The target is a VVA0879 family protein from Ruthenibacterium lactatiformans.

Target sequence: MKYKKIQTEQQWLNEGIAKYGAWIPNWRFKCPCCGRINTAEEFDKVGLDVEDASQFCIGNFKKKTGCNYATMRTISRHNEGCRLIRFDDGRRLAVFDFSD

Starting nanobody, numbered sequentially along the chain: QVQLVESGGGLVQAGDSLRLSCAASGRINLIFVTAWFRQAPGKEREFVAAIKRYSDRTYYADSVRGRFTISKDNAKNTVNLRMNSLKSEDTAIYYCAAGSFGTRVYDVDPSEYPYWGQGTQVTVSS

Nothing here was measured: every structure and outcome is a computational prediction.

## Candidate 1: L30F/F32W/Y54L

In the binder's CDR1, Leu30 rests against target Glu9 and Leu13, and Phe32 against Leu13 and Ile24. Tyr54, in CDR2, covers target Trp23, Ile24, Pro25 and Val50. Mutating all three is predicted to destabilize the complex severely. No reliable binding mode emerges, so the damage cannot be traced to one side chain.

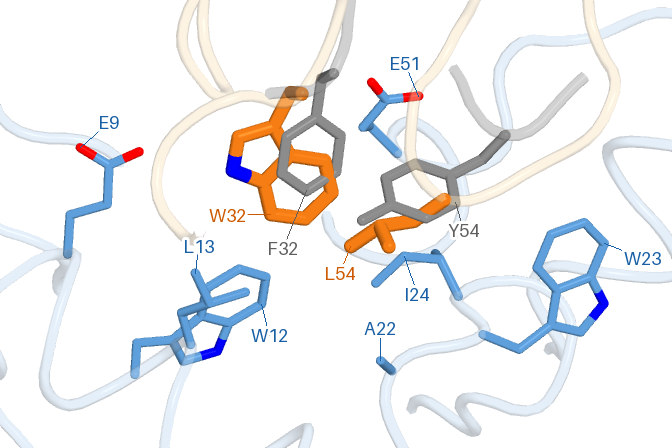
Y54L and F32W near target Leu13, Trp23 and Ile24, with old side chains gray, new ones orange and target residues blue. In every panel, a dashed line is a polar contact in that particular model; a bond that most other predictions lack is treated as absent in the text.

## Candidate 2: Y54L

Here only Tyr54 changes, at the target patch around Trp23 and Pro25. Predicted binding is far weaker, again without a dependable pose. Leucine is hydrophobic too, so the patch probably needs something more particular, such as a broad, flat ring.

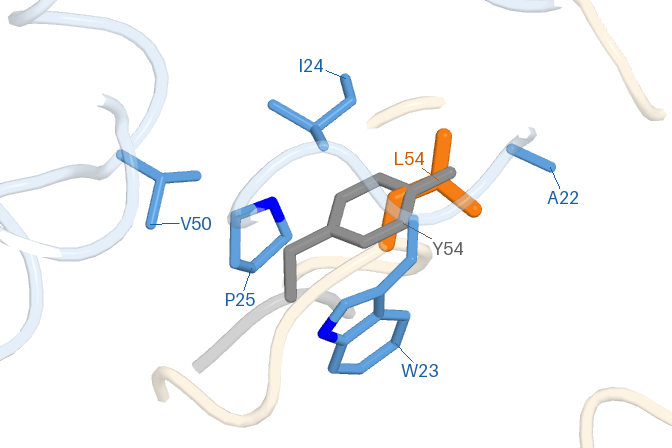
Y54L beside target Trp23, Ile24, Pro25 and Val50.

## Candidate 3: Y54M/R57N

Tyr54 changes along with its CDR2 neighbor Arg57, which forms salt bridges to target Asp44 and Asp49, lies along Gly47 and Leu48, and hydrogen-bonds to the Leu48 backbone. The pair is computed to be highly unfavorable. The nanobody cannot be placed with confidence, plausibly because a ring and a positive charge disappear together.

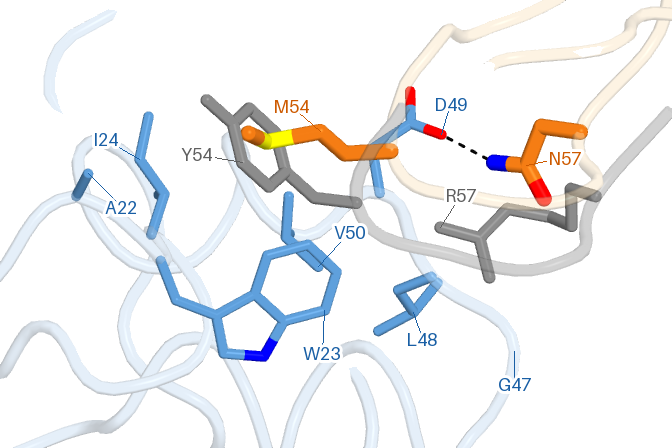
Y54M/R57N with target Trp23, Ile24, Leu48 and Asp49.

## Candidate 4: F101L

Phe101 of CDR3 sits among target Trp12, Glu51, Phe87, Leu93 and Val95, its backbone hydrogen-bonded to Glu9. Leucine is predicted to stabilize the complex, and this becomes the parent sequence. It keeps all those partners except Val95. Elsewhere, binder Phe32 reaches target Val50, and Arg57 bonds to the backbone of target Asp44. The smaller side chain may let the nanobody settle differently in this largely hydrophobic pocket.

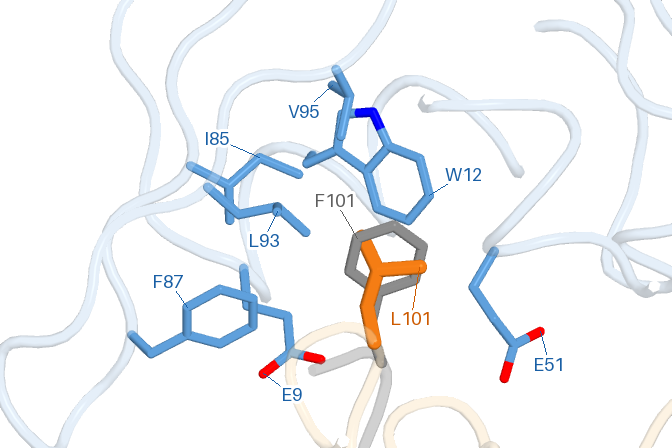
F101L among target Trp12, Phe87, Leu93 and Val95.

## Candidate 5: R27N/L101F/T103V

Arg27 of CDR1 touches target Gln10 and hydrogen-bonds to Asn14, Leu101 occupies the Trp12 pocket, and Thr103 has no lasting partner. Predicted binding is stronger, and all three mutations carry forward.

Asn27 hydrogen-bonds to target Gln10, while Val103 only grazes Glu51. The restored Phe101 adds target Val50, Ile85 and Val95 and a backbone bond to Arg91. Binder Ser100 bonds to target Arg91, and Gly102 and Arg104 engage Glu51, although CDR2 gives up some contacts, including the Lys52 salt bridge to target Asp49. CDR3 seems better seated, but the gain belongs to the combination and does not show that phenylalanine beats leucine.

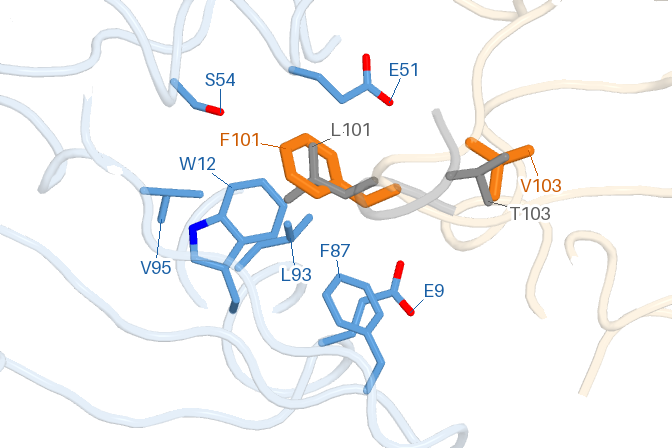
L101F and T103V near target Trp12, Glu51 and Phe87.

## Candidate 6: N29Y/E112K

Asn29 in CDR1 leans on target Ile17, whereas Glu112 in CDR3 makes no persistent contact. These mutations are expected to help, and both join the parent sequence. Tyr29 spans target Ile17 and Ala22, a nonpolar surface that should suit a ring. Lys112 finds no steady partner, but its charge could complement the acidic target face from a distance, so the credit cannot be divided.

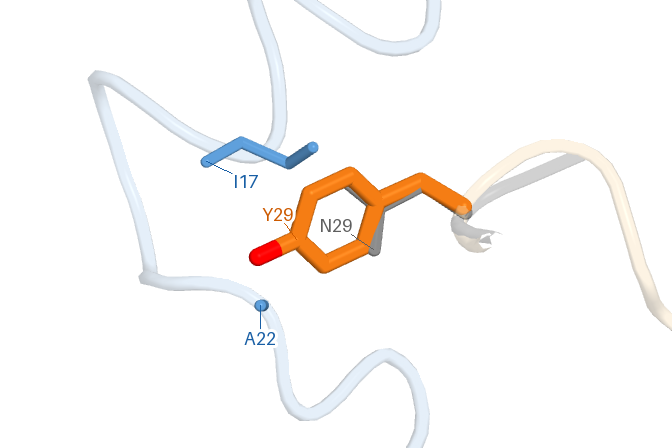
N29Y next to target Ile17 and Ala22.

## Candidate 7: Y29L/F32Y/G102S

Tyr29 covers target Ile17 and Ala22, Phe32 meets Leu13, Ile24 and Val50, and the Gly102 backbone bonds to target Glu51. The combination is computed to be strongly unfavorable. Leu29 retains only Ile17 and Tyr32 only Ile24, while Ser102 trades Glu51 for Phe87 and Arg91. Binder Arg57 also loses target Asp44. Thinner hydrophobic packing and a shifted CDR3 could both contribute.

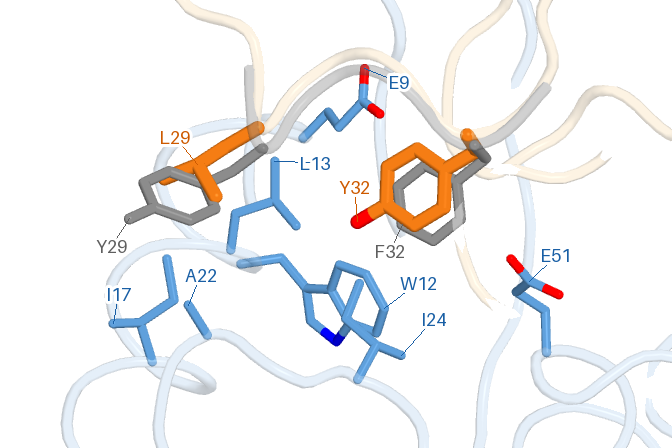
F32Y and Y29L with target Leu13, Ile17, Ala22 and Ile24.

## Candidate 8: L30R

Leu30 lies against target Glu9 and Leu13. With arginine, predicted binding is essentially unchanged, and the parent sequence stays. Arg30 forms salt bridges to target Glu9 and Asp88 but leaves Leu13. Binder Ser100 loses its bond to Glu9, and Phe101 its contact with Ile85, so the new charge pairs appear merely to offset the losses.

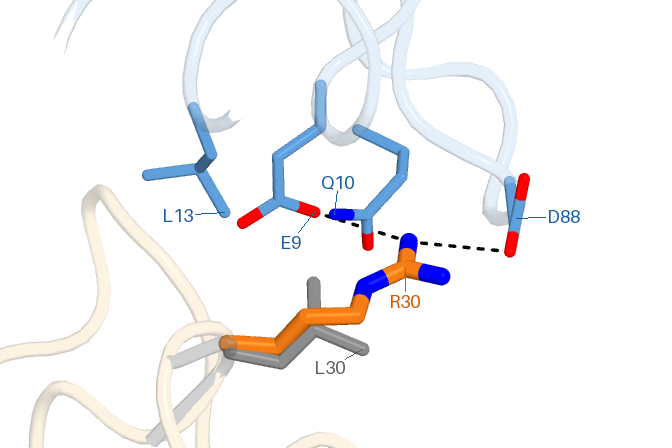
L30R near target Glu9, Leu13 and Asp88.

## Candidate 9: Y54V

In the current parent sequence, Tyr54 contacts target Trp23, Ile24 and Pro25. Valine is expected to hurt and is not kept. It touches Ile24, Pro25 and Val50 but misses Trp23, and CDR3 loosens at target Glu9 and Val95. A small aliphatic group apparently cannot replace the ring's coverage.

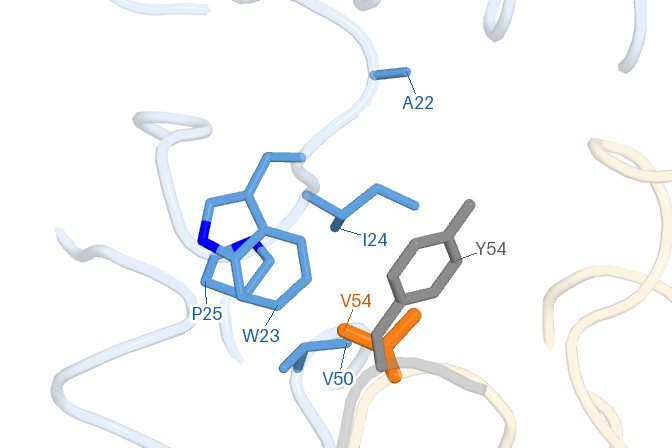
Y54V beside target Trp23, Ile24, Pro25 and Val50.

## Candidate 10: Y54V/G102R

The same substitution of Tyr54 is paired with one at Gly102, the backbone partner of target Glu51. Predicted binding is much weaker than for the parent sequence. Val54 holds only Pro25 and Val50. Arg102 reaches target Phe87 and Asp89, but it and Lys112 come close to the positively charged target Arg91, and CDR1 sheds contacts. Since valine alone costs less, the arginine probably adds its own penalty.

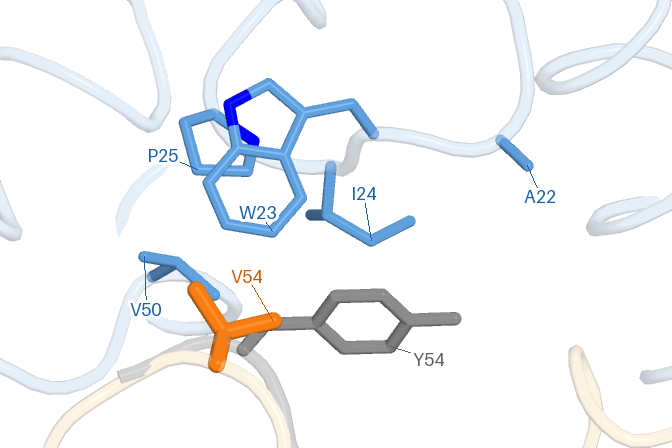
Y54V with target Trp23, Pro25 and Val50.

## Candidate 11: Y54K/R57V/G102K

These mutations replace Tyr54 at target Trp23, Arg57 at Asp44 and Asp49, and Gly102 at Glu51. They are predicted to destabilize the complex greatly, leaving no trustworthy pose. Lysine is a poor chemical match for the nonpolar patch and valine cannot form salt bridges, though neither effect is isolated.

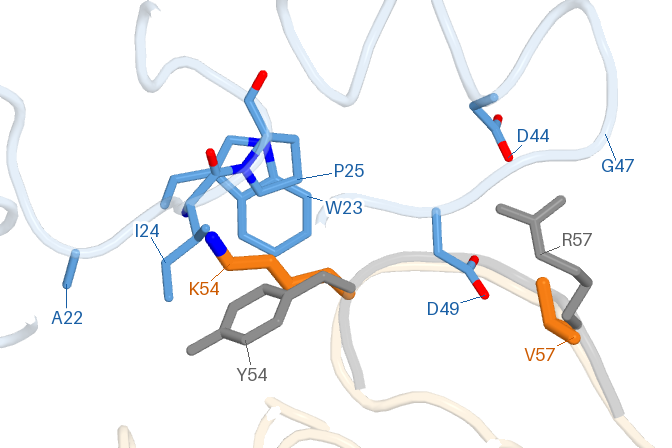
Y54K and R57V, overlaid on the parent pose, near target Trp23, Pro25, Asp44 and Asp49.

## Candidate 12: Y54E/R57W

Tyr54, on target Trp23 and Pro25, is again mutated with Arg57, which lies between the target's Asp44 and Asp49. The result is computed to be very unfavorable, and its placement is uncertain. Adding an acid while removing a base likely works against a surface already rich in carboxylates.

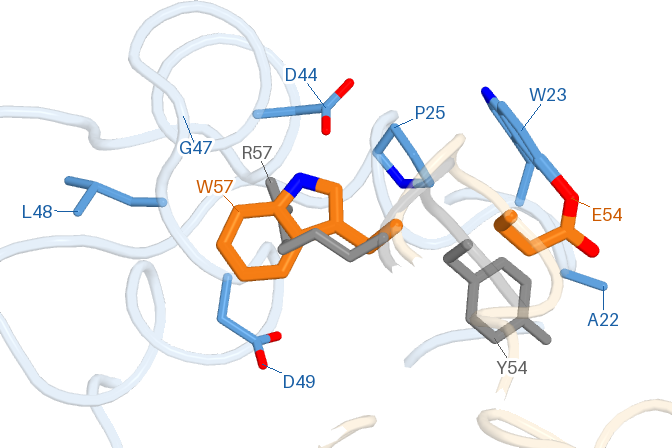
R57W and Y54E near target Trp23, Pro25, Asp44 and Asp49.

## Candidate 13: K52N/S100Q/R104H

Lys52 of CDR2 touches target Asp49 and pairs with Glu51. In CDR3, Ser100 hydrogen-bonds to target Glu9 and Arg91, and Arg104 lies on Glu51 while forming salt bridges to Asp49 and Asp52. Changing them is expected to hurt badly. Asn52 and His104 scarcely reach the acids, and Gln100 keeps Glu9 but exchanges Arg91 for Phe87. Lost charge complementarity is the likeliest explanation, though the glutamine may share the blame.

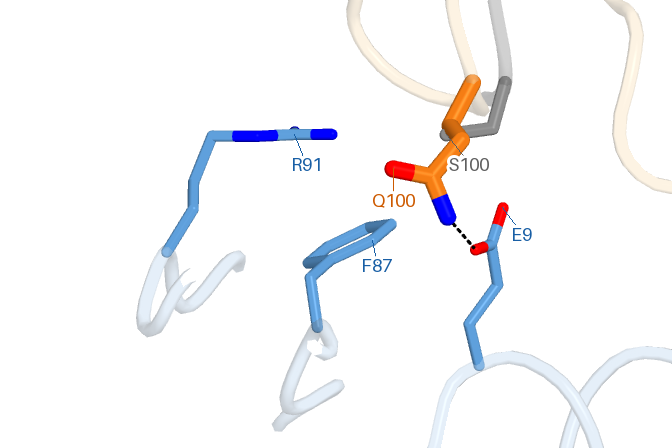
S100Q with target Glu9, Phe87 and Arg91.

## Candidate 14: L30F/G102N/R104G

Leu30 contacts target Glu9 and Leu13, Gly102 bonds to Glu51, and Arg104 engages the acidic stretch from Asp49 to Asp52. Predicted binding is far weaker. Phe30 shifts to target Gln10 and Leu13, Asn102 turns to Gln55 and Leu93, and Gly104 holds nothing steadily. The new contacts probably cannot repay the missing salt bridges and backbone bond.

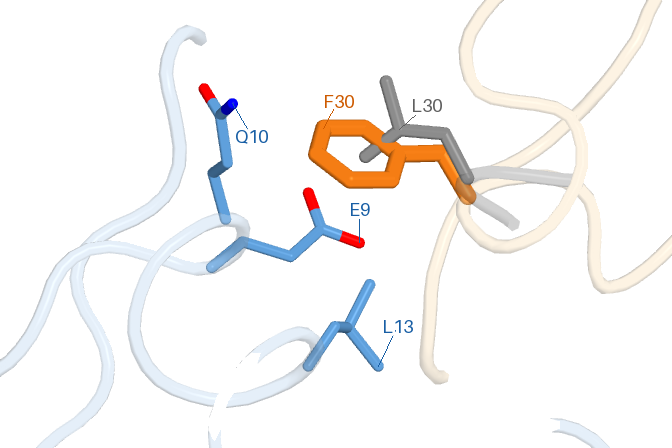
L30F near target Glu9, Gln10 and Leu13.

## Candidate 15: G102R

Gly102, with its backbone bond to target Glu51, is now mutated alone. Arginine is predicted to destabilize the complex sharply. It gains a salt bridge to target Asp89 and packing against Phe87, but presses against the like-charged Arg91. The Glu51 bond disappears, as do the bonds from binder Ser100 and Phe101 to Arg91. Repulsion and added bulk seem to disturb the neighboring loop residues.

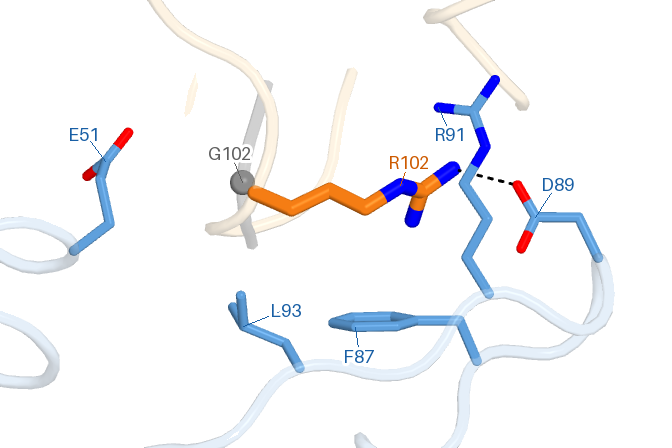
G102R among target Glu51, Phe87, Asp89 and Arg91.

## Candidate 16: Y54E/S100E/R104Y

Tyr54 sits on the target's Trp23 patch, Ser100 links Glu9 and Arg91, and Arg104 pairs with Asp49 and Asp52. Replacing them is computed to be deeply unfavorable, with no credible pose. Each mutation makes the binder more negative, which plausibly conflicts with this acidic site, and the Tyr54 ring is lost as well.

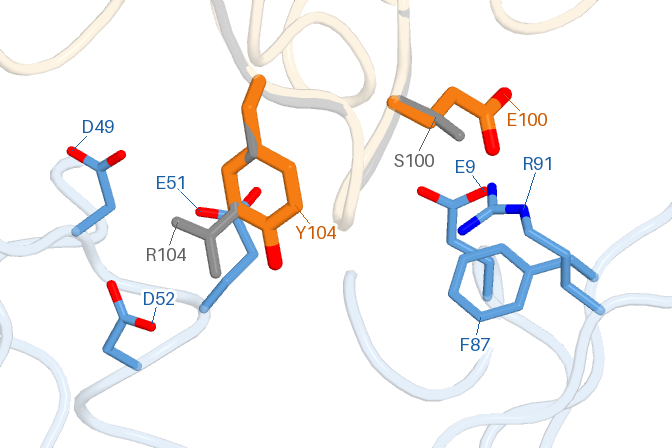
R104Y and S100E, overlaid on the parent pose, near target Glu9, Asp49, Asp52 and Arg91.

## The resulting design

The best design is candidate 6, which differs from the start by R27N/N29Y/T103V/E112K. Its predicted binding is much stronger than the starting nanobody's, and its interface is modelled with confidence.

Final sequence: QVQLVESGGGLVQAGDSLRLSCAASGNIYLIFVTAWFRQAPGKEREFVAAIKRYSDRTYYADSVRGRFTISKDNAKNTVNLRMNSLKSEDTAIYYCAAGSFGVRVYDVDPSKYPYWGQGTQVTVSS

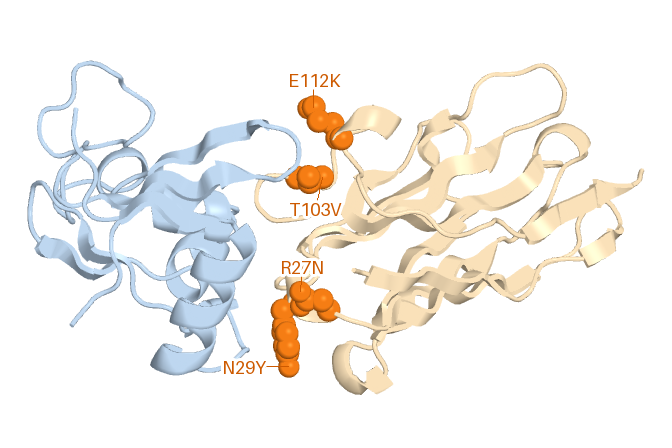
The final complex, with the target pale blue, the binder pale orange and side chains that differ from the start as orange spheres.

## What this target wants

The predictions favor hydrophobic anchors flanked by positive charge. Binder position 101 fills the pocket lined by target Trp12, Phe87 and Leu93, where phenylalanine and leucine both serve. Position 54 prefers tyrosine against target Trp23, Ile24 and Pro25: every replacement fared worse, although no other aromatic was tried. Tyr29 and Phe32 extend the nonpolar coverage, while position 30 accepts leucine or arginine.

Binder Lys52, Arg57 and Arg104 complement target Asp44, Asp49, Glu51 and Asp52, and Ser100 supplies a small hydrogen-bonding group between Glu9 and Arg91. The support for these comes from contacts and combined mutations. Position 102 does best as glycine, with its backbone bonded to target Glu51.

The predictions argue against losing the ring at 54, stripping the basic residues, adding acids at this interface, or placing a bulky positive side chain at 102 beside target Arg91.